# Mutations in a minibinder against ATP synthase subunit delta

The target is the ATP synthase subunit delta of Ehrlichia ruminantium.

Target sequence: MTQYRGGYVTSCYAQALFNASVSKLNDICKGIKFIFNLSENGNNQFLSFLANPTANLKDKISVIELITNHIDTTLSRFILVVVTNNRGNMLLQIFNTFLEYVRKHNKEVSISVTSCSKLTTQEKQGICNALLEKYGKVVSITNTVDPSILGGFIIRVGFDIIDVSLNSYLQSLQELSKIAVRSMVNSKV

Starting binder sequence: SIHLSPTKLTQLRILFIVANKLDGKGPLSEEEFERRMADEKNVLIALKHLKDGRPEGLFEAMDAAN

Predicted structure:
């Protein structure tokens, strides 16, 4: 069963905005906050007007242009695209979903990495990128060097352990007996 | 005189709300909205911002694309 069409479309737009603005998420959030702060007594006339099917596109563009110079250009263009596609009624949901993605992205975690040698900057970046989707933004790495790990990493994040060390792999090969040498040749280098 | 459609009235209200926010003012009360609408010179200036505050070609290009 595919998700409800409104929910799927909302997620697609929110993902598109997120992907287009990864380097400047804070600026986009500030723009969304500015738009939300136009709300008075629980009613946002700006968003309601853009959602109104009886307002033509030219009038909606005129309203968008009132704020163009006060928010990031990427957000302005995004709003224009959504409204041009007759989906202005979804902007509130889209913005809320986007903000959820930003909170997940900015979710801070501290990790412990055990490796056979000091982690390079490139290795640290690779670990952080790999953890981002599931765990969030890594703000602290404690690197413990243990030469008994013949390669790879043992990563602790929260209560999870991600063990991709060569030592674990070689232990598996010892259980498989005389296949160890051939498995090392097959396991790539 | 009374040439303001409900759509234009709403656009003017949004314009005044944005202006208040940019000026650090609080919510636009109904009393303040009525006061600004009663000032004919203010309304005419505000209407120009809705029509002529942006390049006409941009708006017309967007209409032509649709």
């Amino acid at each position: 069963m595919t998700q409800y069409r409104g929910g799927y479309v909302t997620s697609c737009y929110a993902q598109a905005l997120f992907n287009a603005s990864v380097s400047k998420l804070n600026d986009i959030c500030k723009g969304i906050k500015f738009i939300f702060n136009l709300s008075e007594n629980g009613n946002n006339q700006f968003l309601s007007f853009l959602a109104n099917p009886t307002a033509n596109l030219k009038d909606k563009i005129s309203v968008i242009e009132l704020i163009t110079n006060h928010i990031d250009t990427t957000l302005s263009r995004f709003i224009l695209v959504v409204v041009t596609n007759n989906r202005g009624n979804m902007l509130l949901q889209i913005f809320n979903t986007f903000l959820e993605y930003v909170r997940k992205h900015n979710k801070e975690v501290s990790i412990s990495v055990t490796s056979c040698s000091k982690l390079t900057t490139q290795e640290k970046q690779g670990i952080c990128n790999a953890l981002l989707e599931k765990y969030g933004k890594v703000v602290s790495i404690t690197n413990t060097v243990d030469p008994s790990i013949l390669g790879g990493f043992i990563i602790r994040v929260g209560f999870d352990i991600i063990d991709v060390s060569l030592n674990s792999y070689l232990q598996s090969l010892q259980e498989l007996s005389k296949i160890a040498v051939r498995s090392m040749v097959n396991s790539k280098v | 005189s009374i040439h303001l459609s409900p759509t234009k009235l709403t656009q003017l209200r949004i314009l005044f709300i944005v202006a208040n926010k940019l000026d650090g003012k609080g919510p636009l009360s109904e009393e303040e909205f009525e006061r600004r609408m009663a000032d004919e010179k203010n309304v005419l200036i505000a209407l120009k911002h809705l029509k002529d505050g942006r390049p006409e070609g941009l708006f017309e290009a967007m209409d032509a694309a649709n």

Every structure and outcome below is a computed prediction, not an experimental measurement.

## I17->H + L50->F

With I17->H + L50->F, predicted binding is greatly reduced. In the starting design, the first incumbent, binder I17 lies against target L38, E40 and Q45, while binder L50 touches target L66 and hydrogen-bonds through the backbone with target S62. The mutant has no reliable pose. Either ring may fit poorly where an aliphatic side chain sat.

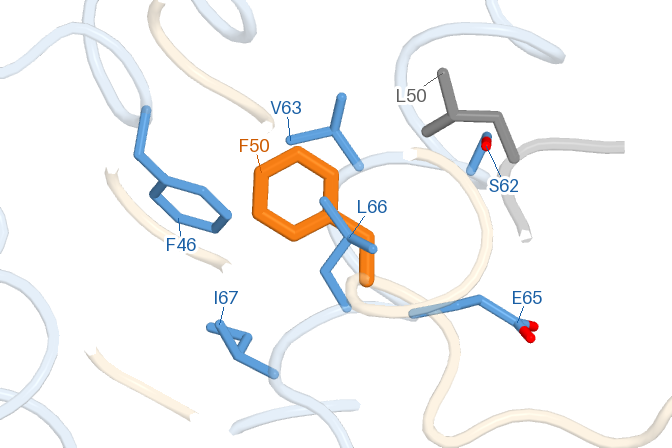
L50->F overlaid on the incumbent's pose near target S62 and L66, with the old side chain gray, the new orange and target residues blue. The close-ups each come from a single predicted structure, whose polar contacts are dashed; the description keeps to bonds found in a majority of the models.

## R13->M + I14->F

The mutant R13->M + I14->F is expected to be a weaker binder, and its placement is uncertain. In the binder's first helix, R13 touches only target Q45, whereas I14 nestles among target Q45, F46, F49 and V63. Crowding by phenylalanine is plausible, though the loss of arginine's charge may also matter.

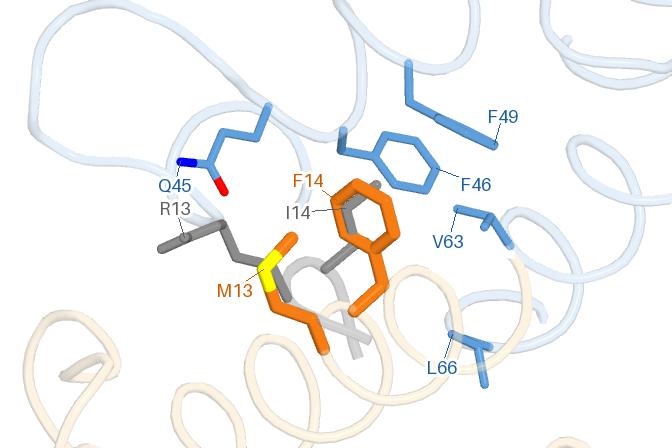
R13->M + I14->F beside target Q45, F46, F49 and V63.

## L50->A + L58->H

The pair L50->A + L58->H is computed to be strongly unfavorable, leaving no dependable pose. Alanine shortens the binder side chain that reaches target L66 from the third helix. Binder L58, in the fourth, makes no lasting target contact, so histidine there might act through the fold.

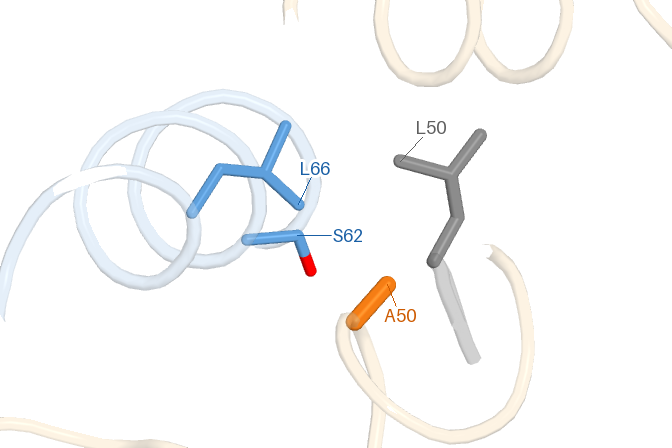
L50->A beside target S62 and L66.

## I14->A + L28->I

Together, I14->A + L28->I are predicted to destabilize the complex severely, and no clear binding mode emerges. Alanine removes most of the hydrocarbon facing target F46, F49 and V63. Binder L28 hydrogen-bonds through the backbone with target E40, and beta-branched isoleucine could alter that loop's shape.

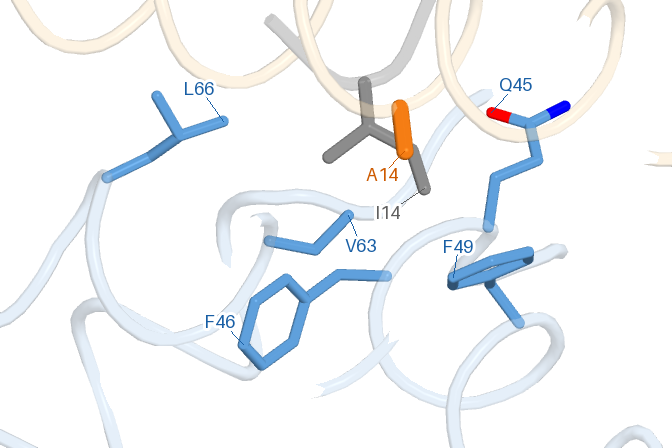
I14->A facing target F46, F49 and V63.

## R13->P + L15->T + V18->T + P27->L

The combination R13->P + L15->T + V18->T + P27->L gives sharply reduced predicted binding and no settled pose. The threonines bring hydroxyl groups to nonpolar contacts, binder L15 with target L66 and binder V18 with target L38 and I67. Proline may also kink the first helix, and the binder loop loses the proline resting on target E40.

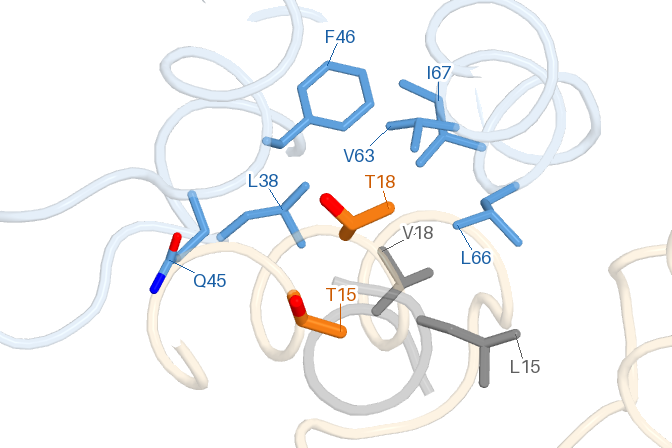
L15->T + V18->T overlaid on the incumbent's pose near target L38, L66 and I67.

## Q11->W + I14->F + P27->Y + L28->D

The mutant Q11->W + I14->F + P27->Y + L28->D is expected to be a far weaker binder and cannot be placed reliably. Binder Q11 touches target F49 and V63 and hydrogen-bonds to the backbone of target D59. Rings there and at binder position 14 may crowd one patch, while the new aspartate could repel target E40.

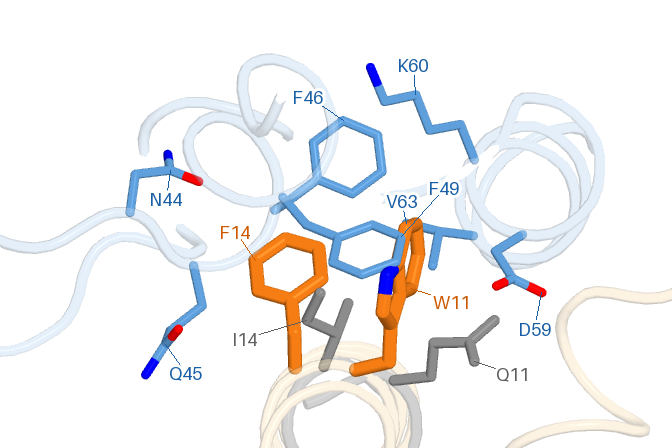
Q11->W + I14->F overlaid on the incumbent's pose near target F49, D59 and V63.

## I17->W + L22->M

For I17->W + L22->M, the computed effect is strongly unfavorable, with the docking unresolved. Tryptophan may be too large for the space binder I17 occupies beside target L38 and Q45. Methionine keeps binder position 22 nonpolar, but may fit target F34 and H70 less snugly than leucine.

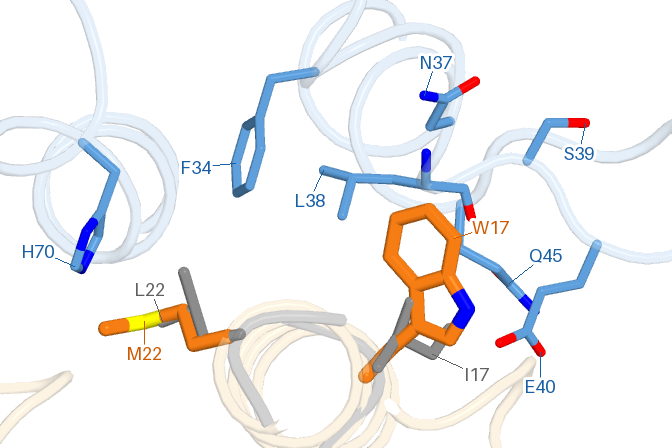
I17->W + L22->M overlaid on the incumbent's pose near target F34, L38, Q45 and H70.

## I14->F

Alone, I14->F is predicted to destabilize the complex greatly, and it yields no trustworthy pose. Both residues are hydrophobic, so the site formed by target Q45, F46, F49 and V63 probably selects for shape. The contacts do not explain why the predicted loss is milder alongside R13->M.

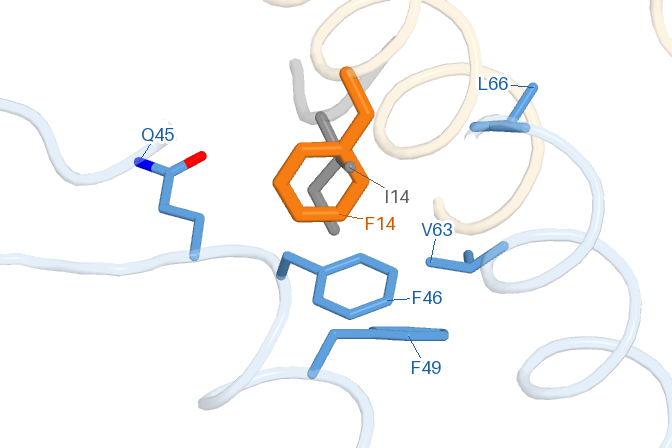
I14->F among target Q45, F46, F49 and V63.

## Q11->N + L15->Y + K21->R + F59->L

With Q11->N + L15->Y + K21->R + F59->L, predicted binding is much reduced and the pose is uncertain. Asparagine may fall short of the target D59 backbone, tyrosine adds bulk at target L66, and arginine enlarges the side chain lying along target F34, N37 and L38. Binder F59 has no persistent target contact.

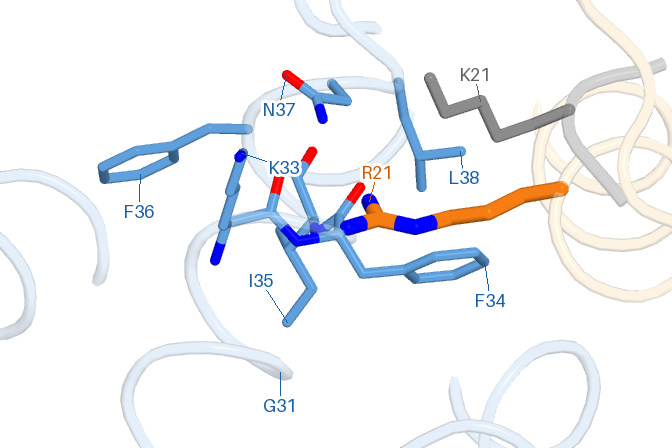
K21->R overlaid on the incumbent's pose near target F34, N37 and L38.

## T7->E + I14->V

The mutant T7->E + I14->V is expected to bind far more weakly and has no well-defined pose. Both original binder residues touch target F49. Glutamate puts a charge beside that ring, and valine, one carbon shorter than isoleucine, may underfill the neighboring site. Either could be responsible.

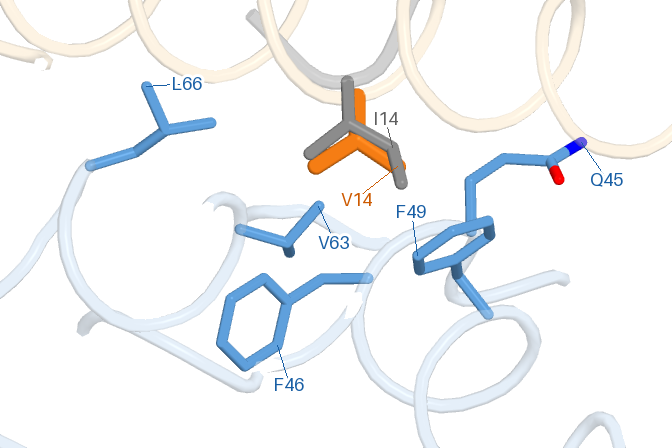
I14->V facing target F46, F49 and V63.

## L50->Y + D63->A

The pair L50->Y + D63->A is computed to be highly unfavorable, with no reliable placement. Tyrosine may suit target L66 less well than leucine does, while binder D63 makes no consistent target contact. Rings and alanine at binder position 50 all accompany predicted losses, although always with a second mutation.

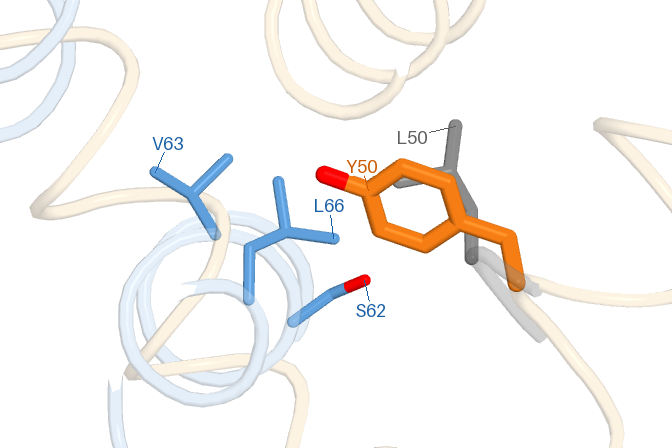
L50->Y overlaid on the incumbent's pose near target S62, V63 and L66.

## R13->Y + E56->D

With R13->Y + E56->D, predicted binding is greatly improved, and this mutant becomes the incumbent. Binder Y13 rests on target Q45 as arginine did. In a binder loop, E56 has no stable target partner, but D56 hydrogen-bonds to target H70, perhaps because the shorter side chain positions its carboxylate better. The gain comes despite losing the contact of binder P27 with target E40 and the bond between binder L50 and target S62.

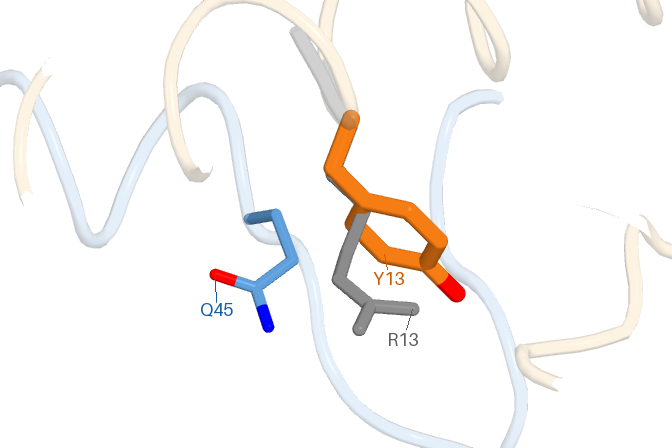
R13->Y beside target Q45.

## T10->Q + K21->Q + L28->F + A38->S

The set T10->Q + K21->Q + L28->F + A38->S is predicted to stabilize the complex, and all four are carried forward. In the preceding incumbent, binder K21 bonds to the backbone of target N37. Glutamine, whose amide can both donate and accept hydrogen bonds, instead engages the backbone of target F34 and L38. Binder F28 forms a main-chain bond with target N41, replacing the bond with target E40.

Binder Q10 keeps threonine's contact with target F49, and binder position 38 still has no steady partner. Elsewhere, binder Q11 gains a hydrogen bond to target D59, and binder I17 shifts from target L38 and E40 toward G42. The added hydrogen bonding may explain the gain, but no single mutation can be credited.

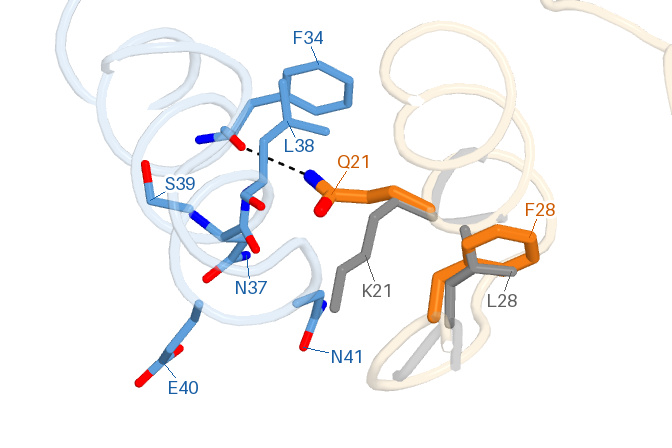
K21->Q + L28->F near target F34, N37, L38 and N41.

## Y13->R

The reversion Y13->R is expected to give a stronger binder and becomes the incumbent. Arginine only grazes target Q45, on which tyrosine rested, while binder I17 regains target L38. That recovered nonpolar contact may be the benefit. The result also suggests that E56->D, rather than tyrosine, drives the earlier large gain.

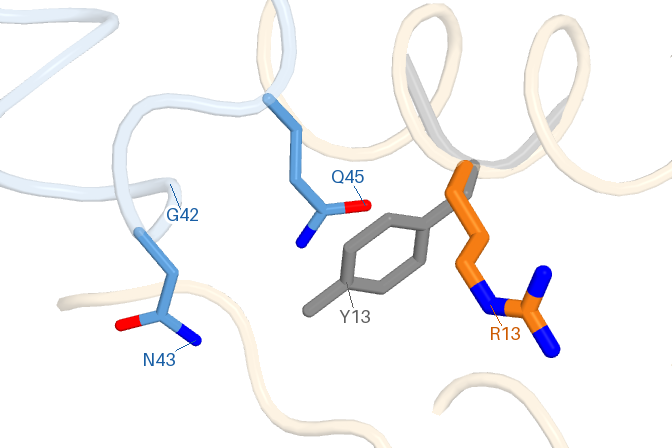
Y13->R near target G42, N43 and Q45.

## L15->Y + Q21->T + P55->A + D56->H

The mutant L15->Y + Q21->T + P55->A + D56->H is computed to be strongly unfavorable and is not kept. Binder H56 loses aspartate's bond to target H70. Binder T21 touches target L38 and bonds to N41, but gives up glutamine's backbone bonds to target F34 and L38. Binder Y15 still reaches target L66, which binder V18 now also touches, whereas binder A55 largely loses proline's contact with it.

Binder T7 also leaves target F49, and binder Q11 loses a bond to target D59. Weakened anchoring at both ends of the first helix and in the loop probably contributes.

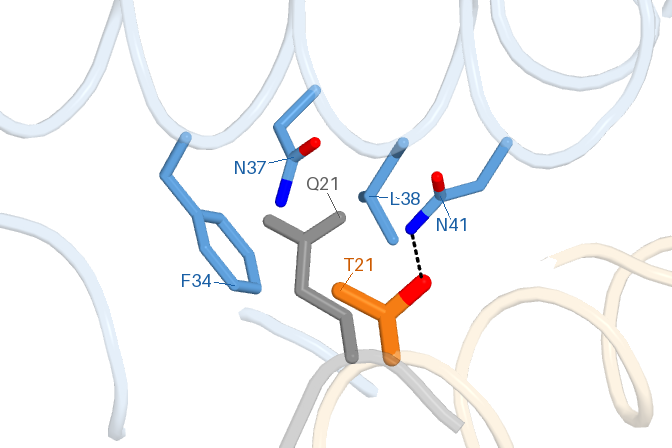
Q21->T near target F34, N37, L38 and N41.

## The final design and the target's preferences

The best design carries T10->Q + K21->Q + L28->F + A38->S + E56->D. It has a confidently modelled interface and is expected to be a much stronger binder than the start.

Final binder sequence: SIHLSPTKLQQLRILFIVANQLDGKGPFSEEEFERRMSDEKNVLIALKHLKDGRPDGLFEAMDAAN

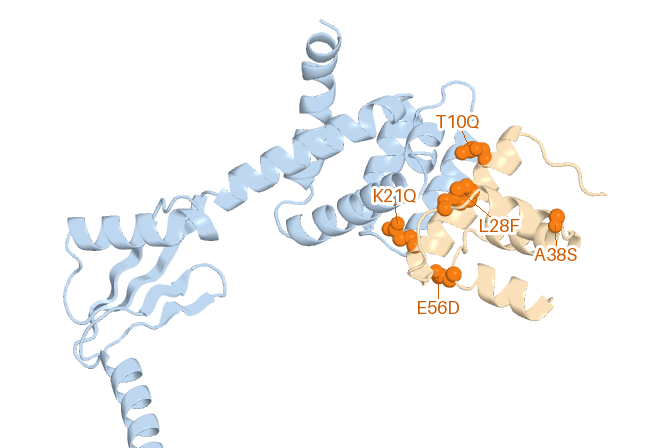
The final complex, with the target pale blue, the binder pale orange and side chains that differ from the start as orange spheres.

The predictions favor an aliphatic core to the interface. Binder I14 fits target F46, F49 and V63; binder I17 and V18 cover target L38, with V18 also reaching I67; binder L22 meets target F34 and H70; and binder L15, L50 and P55 surround target L66. Only I14 among these is tested alone.

Around this core, they favor polar groups of suitable reach: binder D56 for target H70, and glutamines at binder positions 10, 11 and 21 for target Q45, D59 and the F34 and L38 backbone, respectively. The main chain of binder F28 pairs with target N41, and arginine is preferred to tyrosine at binder position 13.

The clearest change to avoid is phenylalanine at binder position 14. On evidence from combined mutations, the predictions also discourage shrinking that residue, placing rings at binder positions 11, 15, 17 or 50, making the core polar, putting proline within the first helix, and giving up the hydrogen bonds of binder Q21 and D56.